A helical minibinder against a PepSY-like domain

A tyrosine lies on a strand of the beta-lactamase-inhibitor-like PepSY-like domain-containing protein from Cytophagales, offering a flat aromatic surface amid acidic and polar side chains. This site was the target of a 67-residue minibinder. All structures and binding effects described here were computed, and none was measured.

Target sequence: MSSVRILFFASLCCYMLQACQTRTTTDATAVDSTRIGSTDAPPTAVQLTDRLTNLGLTTDSDWRGISLGDAFSTVKGKEKGEPFESDAEHAGYTVEFSNLESADVLYYQTNQNVSAIDADLYLNTKQSAEAHQTDLRAYFTSRYGMPKPANGGLSWSASGKTVTLRDVSKGKDYGLKISIVGGEFRGR

Starting binder: DDDEEDDEELLRYRANFQNQMLELYEYLLKNAGPEEAERIIAEFLANYREQWKEYRKEKKAEKAARQ

This is the structural model for those sequences.
């Protein structure tokens, strides 16, 4: 990579300090009150918000159109771009979303089938992290039932899977970590 | 412990890049218009993807050396 691109990147940091001080927008914080009222009419389907749809989540896959047990070769067709890492056991993809937020998704294989999925969400604000976490809790609960507390997060165990969701934010760095693993998993 | 510290370091690295990119994009929208902003952001994202591959490789090697 050319050093000019690196220098251009660094020089714009000074401009960004100025812009950061003016970036005070109000995010909606009333999500929990509407959630309670909305669920009195029992939903018959998976709770999938527009926010989670923008992440590529669906009502009928484990993550972004891919499920444990799928042929691993289909991951390349579902994820776009080149993986940032790939070996005999896994492939990792970066996905960019709205507001320049992103995720890294690692797909693991056993006997050529997807056996685990790890997703790291990199979010730009506390409000975005809280909103994604709220939406993901509802989504996983509607699919897998009530969670149990886990160290630093929540865990769902159902249908031979364990799904975990953790808030891993530190200071001003906001992140969520999702893991989807099978308890016992064999290839076809 | 080491996994938690590794996770915090990765988060900081990625969060710093994303915050800089968001502010650059907003600056470019105001000063260069949406077409130029998209072009420049795409170029920076492509450069970052290469840096991310190298960074991940280094961190995997450091983790392996600790075992």
């Amino acid at each position: 990579m050319s050093s000019v691109r690196i220098l251009f990147f660094a020089s714009l940091c000074c401009y960004m300090l100025q812009a950061c001080q003016t970036r005070t927008t109000t995010d909606a914080t009333a999500v929990d009150s509407t959630r309670i009222g909305s669920t009195d009419a029992p939903p018959t389907a998976v709770q999938l918000t527009d926010r989670l749809t923008n992440l590529g989540l669906t009502t009928d896959s484990d993550w972004r159109g891919i499920s444990l047990g799928d042929a691993f070769s289909t991951v390349k067709g579902k994820e776009k771009g080149e993986p940032f890492e790939s070996d005999a056991e896994h492939a990792g993809y970066t996905v960019e979303f709205s507001n320049l937020e992103s995720a890294d998704v690692l797909y693991y294989q056993t006997n050529q089938n997807v056996s685990a999925i790890d997703a790291d969400l990199y979010l730009n604000t506390k409000q975005s992290a809280e909103a994604h976490q709220t939406d993901l809790r509802a989504y996983f609960t509607s699919r897998y039932g009530m969670p149990k507390p886990a160290n630093g997060g929540l865990s769902w165990s159902a249908s031979g899977k364990t799904v975990t969701l953790r808030d891993v934010s530190k200071g001003k760095d906001y992140g969520l970590k999702i893991s989807i693993v099978g308890g016992e998993f064999r290839g076809r | 412990d080491d996994d938690e510290e590794d996770d915090e370091e990765l988060l900081r690295y990625r969060a710093n890049f994303q915050n800089q990119m968001l502010e650059l994009y907003e600056y470019l929208l105001k000063n260069a218009g949406p077409e130029e902003a998209e072009r420049i952001i795409a170029e920076f994202l492509a450069n970052y993807r290469e840096q991310w591959k190298e960074y991940r490789k280094e961190k995997k090697a450091e983790k392996a050396a600790r075992q």

The binder's first helix lay across that tyrosine, Tyr122, while its second helix met the target's Phe84 and Glu85. Each candidate was made from the running best and compared with it.

The first candidate carried R14Q, and the modelled interface deteriorated sharply. The binder's Arg14 had formed a salt bridge with the target's Asp104, hydrogen-bonded to Ser102 and rested against Tyr122. With glutamine, no reliable bound arrangement emerged. Glutamine can donate hydrogen bonds but is shorter and uncharged, so the site probably depended on arginine's reach and charge.

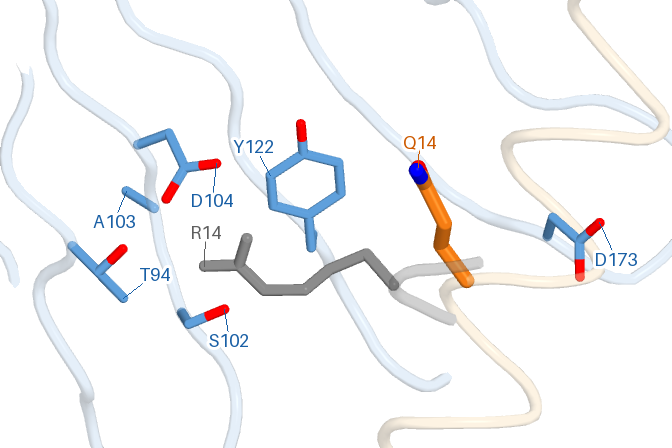
R14Q overlaid on the earlier pose near Ser102, Asp104 and Tyr122, with the old side chain gray, the new one orange and target residues blue. Dashes in these pictures mark polar contacts in a single prediction; the description keeps to bonds found in a majority of the models.

With L11H+R14T, the modelled interface again deteriorated severely, and the binder could not be placed with confidence. Its Leu11 had lain against the target's Tyr122, Ser169 and Asp173. Histidine made that position more polar, while threonine removed the charge that paired with Asp104. Losing Arg14 may have been enough, so histidine's own effect remained unknown.

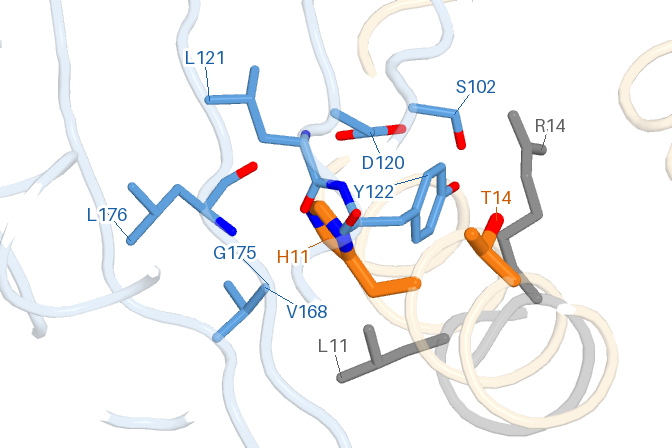
L11H+R14T overlaid on the earlier pose near the target's Ser102, Asp120, Tyr122 and Val168.

L11Y improved the modelled interface greatly and became the running best. Where leucine had touched Tyr122, Ser169 and Asp173, the binder's Tyr11 packed against Asp120, Tyr122, Val168 and Lys177 and hydrogen-bonded to the backbone of Leu121. The broad ring probably covered this patch more fully.

The binder also shifted. Its Arg12 gained a hydrogen bond to the Val168 backbone and packing against Lys170, and its Ala15 reached Tyr122. In exchange, Gln18 lost its bond to the Tyr122 backbone, Glu8 its packing on Lys170, and Trp52 its packing on Asp104.

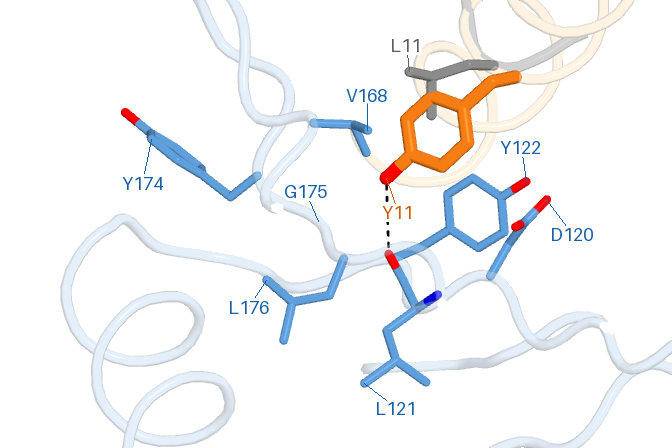
L11Y near the target's Asp120, Leu121, Tyr122 and Val168, with the old binder overlaid on the new pose.

K53I, on the second helix, left the modelled interface about level and was not kept. Lysine and isoleucine both leaned on the target's Phe84, suggesting that this contact needed only a stretch of hydrocarbon. The binder's Arg49 picked up contacts with Glu82 and the Pro83 backbone, to no evident benefit.

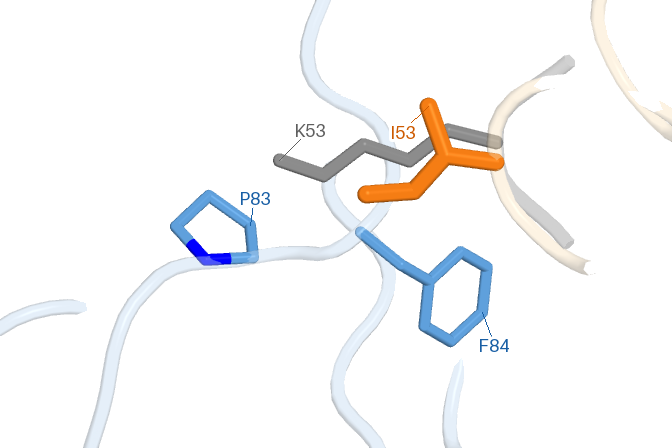
K53I beside the target's Pro83 and Phe84.

The next candidate, M21R+E54K, improved the modelled interface and became the running best, retaining Tyr11. The binder's Met21 had packed against the target's Leu100. In a shifted pose, Arg21 formed a salt bridge with Glu96 and hydrogen-bonded to the Leu100 backbone, interactions suited to a long side chain with a positive tip. Position 54 made no lasting target contact as either residue. The contacts pointed toward arginine, but neither change was tested alone, and both made the binder more positive.

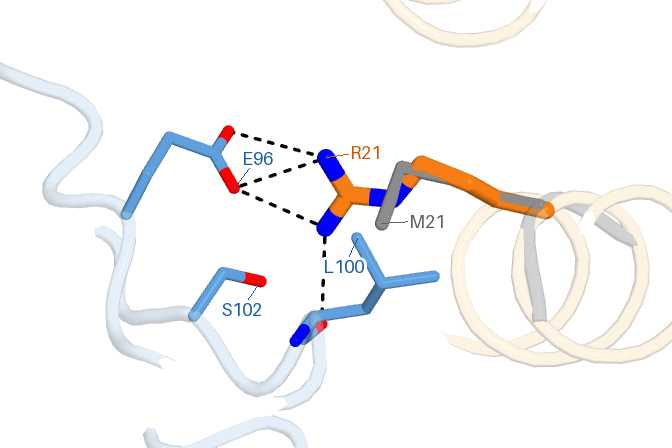
M21R near the target's Glu96, Leu100 and Ser102.

Under Y11K the modelled interface deteriorated drastically, leaving no dependable pose. The binder's tyrosine had spanned the target's Asp120, Tyr122, Val168 and Lys177. A thin, flexible lysine probably could not replace that surface, and its charge may have been unwelcome near Lys177, even with Asp120 close by.

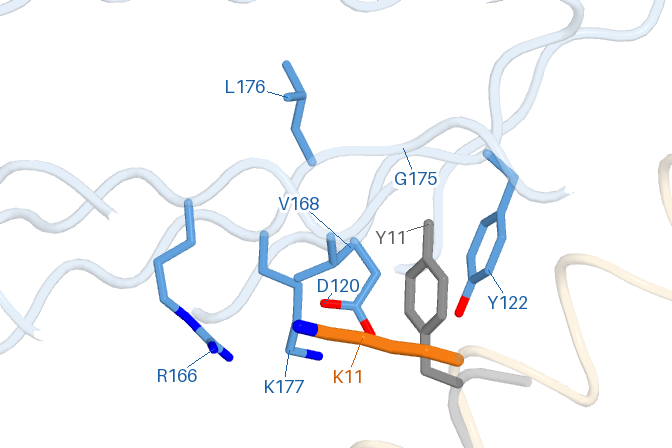
Y11K overlaid on the earlier pose near the target's Asp120, Tyr122, Val168 and Lys177.

D2P+Q18H made no appreciable difference to the modelled interface. Binder position 2 had no persistent target contact before or after. Gln18 had hydrogen-bonded to the target's Ser102, Asn124 and Leu100 backbone while resting on Tyr122. Histidine kept the Asn124 bond and Tyr122 packing, but exchanged the others for packing and a backbone hydrogen bond at Leu123. The running best stood.

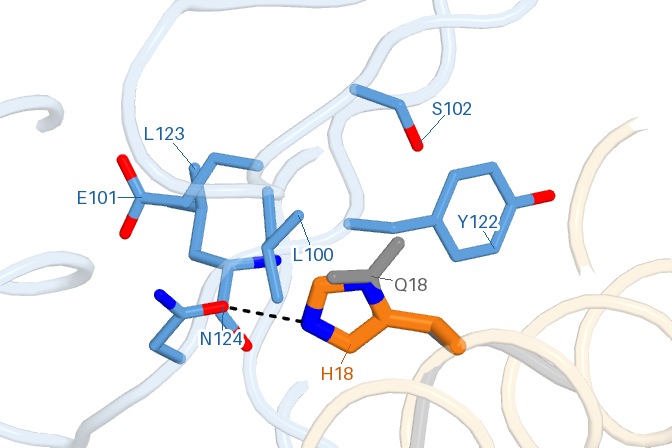
Q18H among the target's Leu100, Ser102, Tyr122, Leu123 and Asn124.

Q18H alone also left the modelled interface essentially unchanged. Histidine made the same contacts, apparently a fair trade for those of glutamine, since both side chains can donate and accept hydrogen bonds. The pose shifted, and the binder's Asp7 came near the like-charged Asp120 of the target. Gln18 was retained.

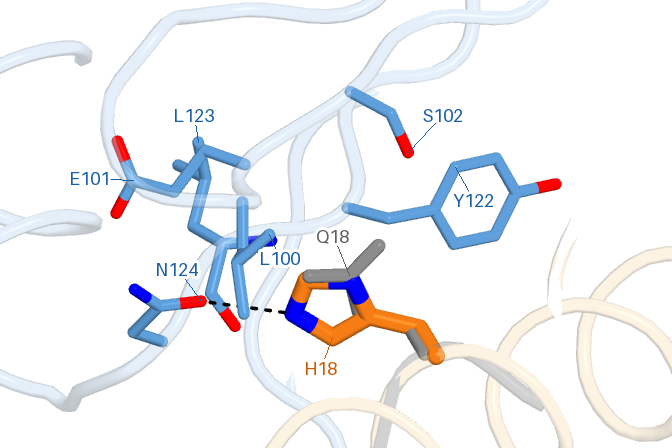
Q18H near the target's Ser102, Tyr122, Leu123 and Asn124, with the old binder overlaid on the new pose.

With E23D the modelled interface held steady, and the change was dropped. The binder's Glu23 only grazed the target's Lys172, as did the shorter aspartate despite a shift in pose. So marginal a contact probably contributed little at either length.

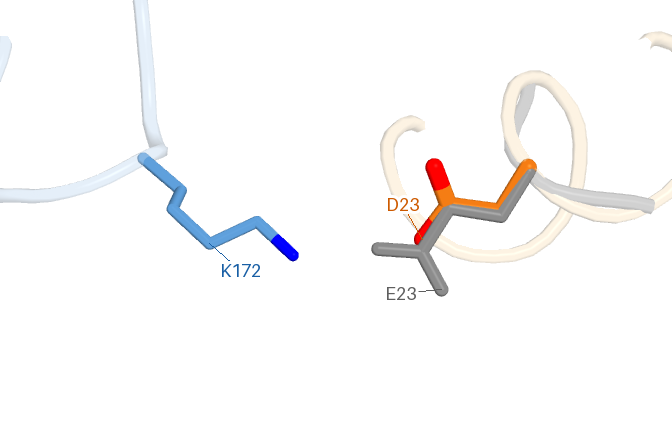
E23D near the target's Lys172, with the old binder overlaid on the new pose.

Y55F neither improved nor worsened the modelled interface and was set aside. Neither ring at this second-helix position engaged the target consistently, so the lost hydroxyl had no steady partner there. Elsewhere, the binder's Arg49 gained a salt bridge with Glu96 without altering the outcome.

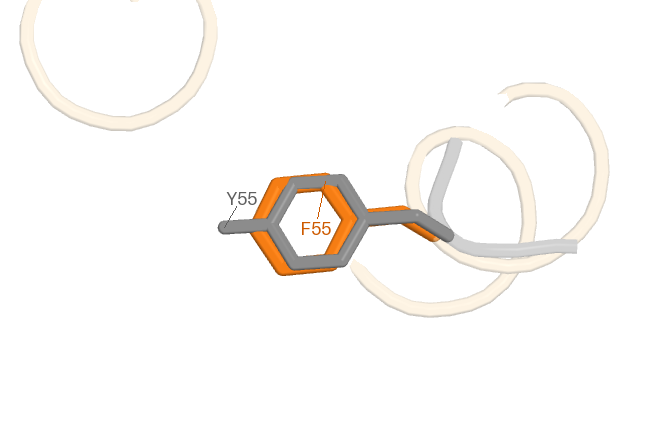
Y55F, with no target residue close enough to be drawn.

After E38D, the modelled interface was much as before. The change shortened an acidic side chain on the binder's second helix that had no stable target contact in either form. The pose moved, but the running best remained.

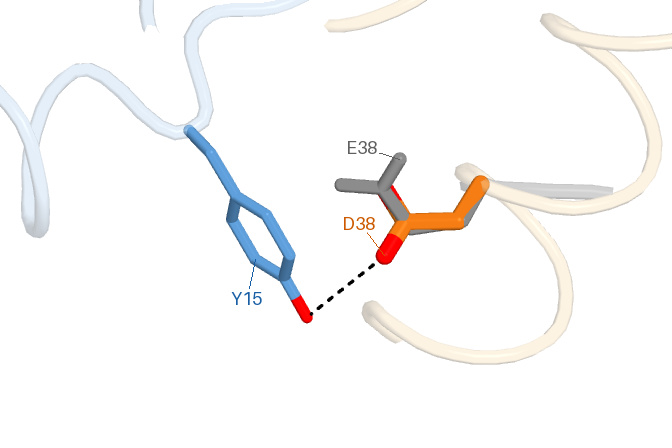
E38D and the target's Tyr15, with the old binder overlaid on the new pose.

A15I caused the modelled interface to deteriorate and was discarded. The binder's Ala15 had fitted against the target's Tyr122 and Asp173. Isoleucine touched both and reached Tyr174 too, but the pose shifted and the salt bridge from the binder's Glu8 to Lys170 was lost. The branched side chain probably wedged the helix out of position, at a cost that the extra contact did not repay.

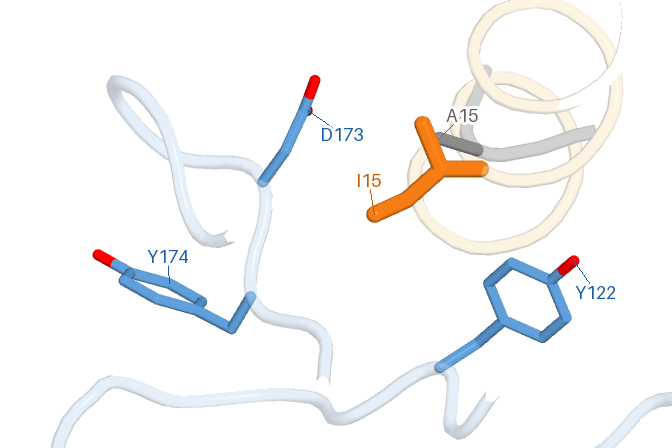
A15I against the target's Tyr122, Asp173 and Tyr174, with the old binder overlaid on the new pose.

E26Q had no clear effect on the modelled interface and was not adopted. It removed a negative charge from the first helix, at a position where neither acid nor amide held a contact with the target.

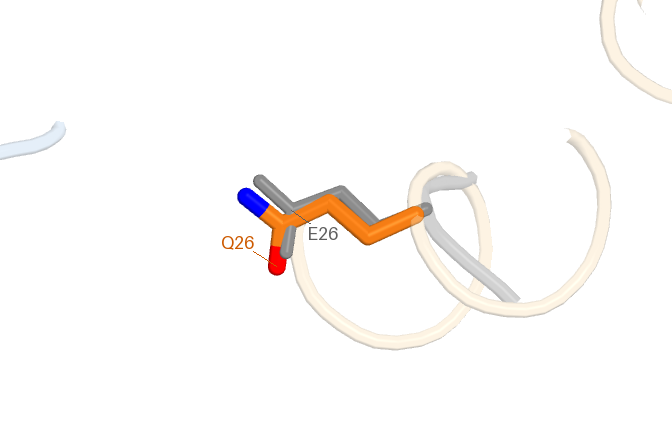
E26Q, with no target residue near enough to be drawn.

The modelled interface stayed level with Q18H+L45M as well. The binder's His18 again engaged the target's Tyr122, Leu123 and Asn124, and Met45 lay against Glu96 as leucine had. As the pose shifted, Arg49 gained a salt bridge to Glu96 and Arg21 lost its bond to the Leu100 backbone, perhaps offsetting each other. Neither change was kept.

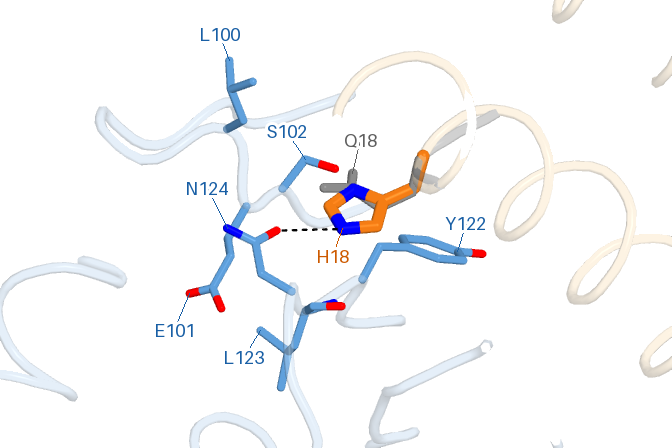
Q18H near the target's Leu100, Tyr122, Leu123 and Asn124, with the old binder overlaid on the new pose.

Q18H+E36V likewise produced a comparable modelled interface and did not displace the running best. Histidine repeated its exchange of the target's Ser102 and Leu100 for Leu123, while binder position 36 made no sustained contact as glutamate or valine.

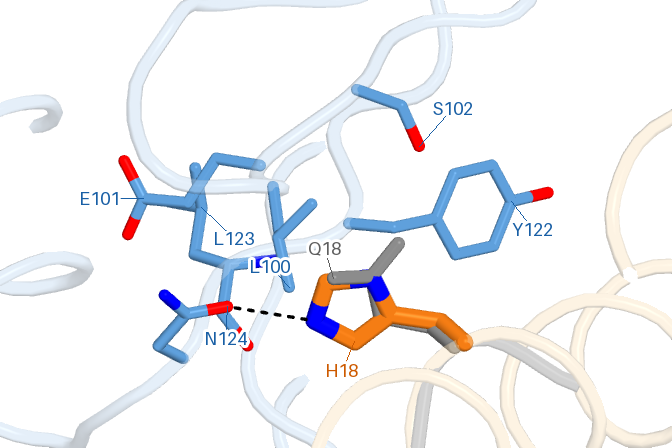
Q18H beside the target's Ser102, Tyr122, Leu123 and Asn124.

Y11F left the modelled interface about the same, and tyrosine was retained. The binder's Phe11 lost the hydrogen bond to the Leu121 backbone but preserved the packing on the target's Asp120, Tyr122, Val168 and Lys177. It also touched Gly175, and Arg12 gained packing on Asp173. This suggested that the ring, more than its hydroxyl, explained tyrosine's advantage over leucine.

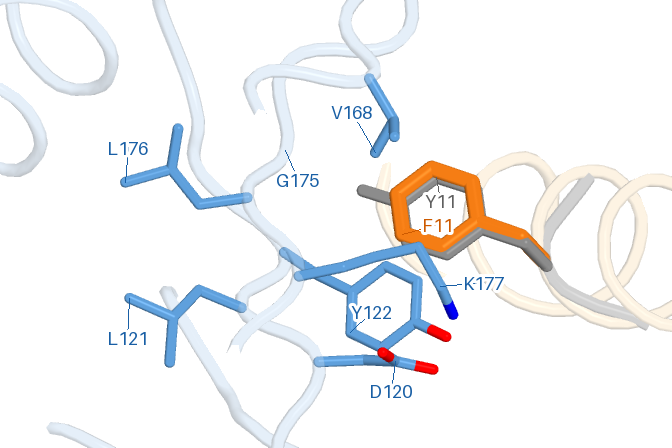
Y11F among the target's Asp120, Leu121, Tyr122, Val168, Gly175 and Lys177.

The best design overall carried L11Y+M21R+E54K. Its modelled interface was greatly improved over the start and was predicted with confidence.

Final binder: DDDEEDDEELYRYRANFQNQRLELYEYLLKNAGPEEAERIIAEFLANYREQWKKYRKEKKAEKAARQ

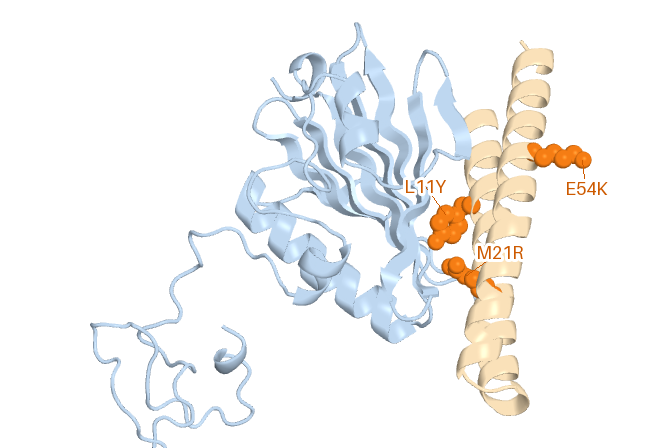
The final complex, with the target pale blue, the binder pale orange and the side chains that differ from the start shown as orange spheres.

For this target, the predictions favored a first helix seated closely on Tyr122. They favored tyrosine or phenylalanine at binder position 11 to cover the patch including Val168 and Lys177, arginine at 14 to pair with Asp104 and Ser102, and a small residue such as alanine at 15. Position 18 accepted glutamine or histidine, each bonding to Asn124. Arginine at 21, facing Glu96, was favored in company with Lys54. On the second helix, Trp52 and Arg56 lay against Phe84 but were never varied, while position 53 tolerated lysine or isoleucine. The changes to avoid were lysine at 11, loss of the arginine at 14 and branched bulk at 15. Conservative changes away from the contact surface offered no predicted gain.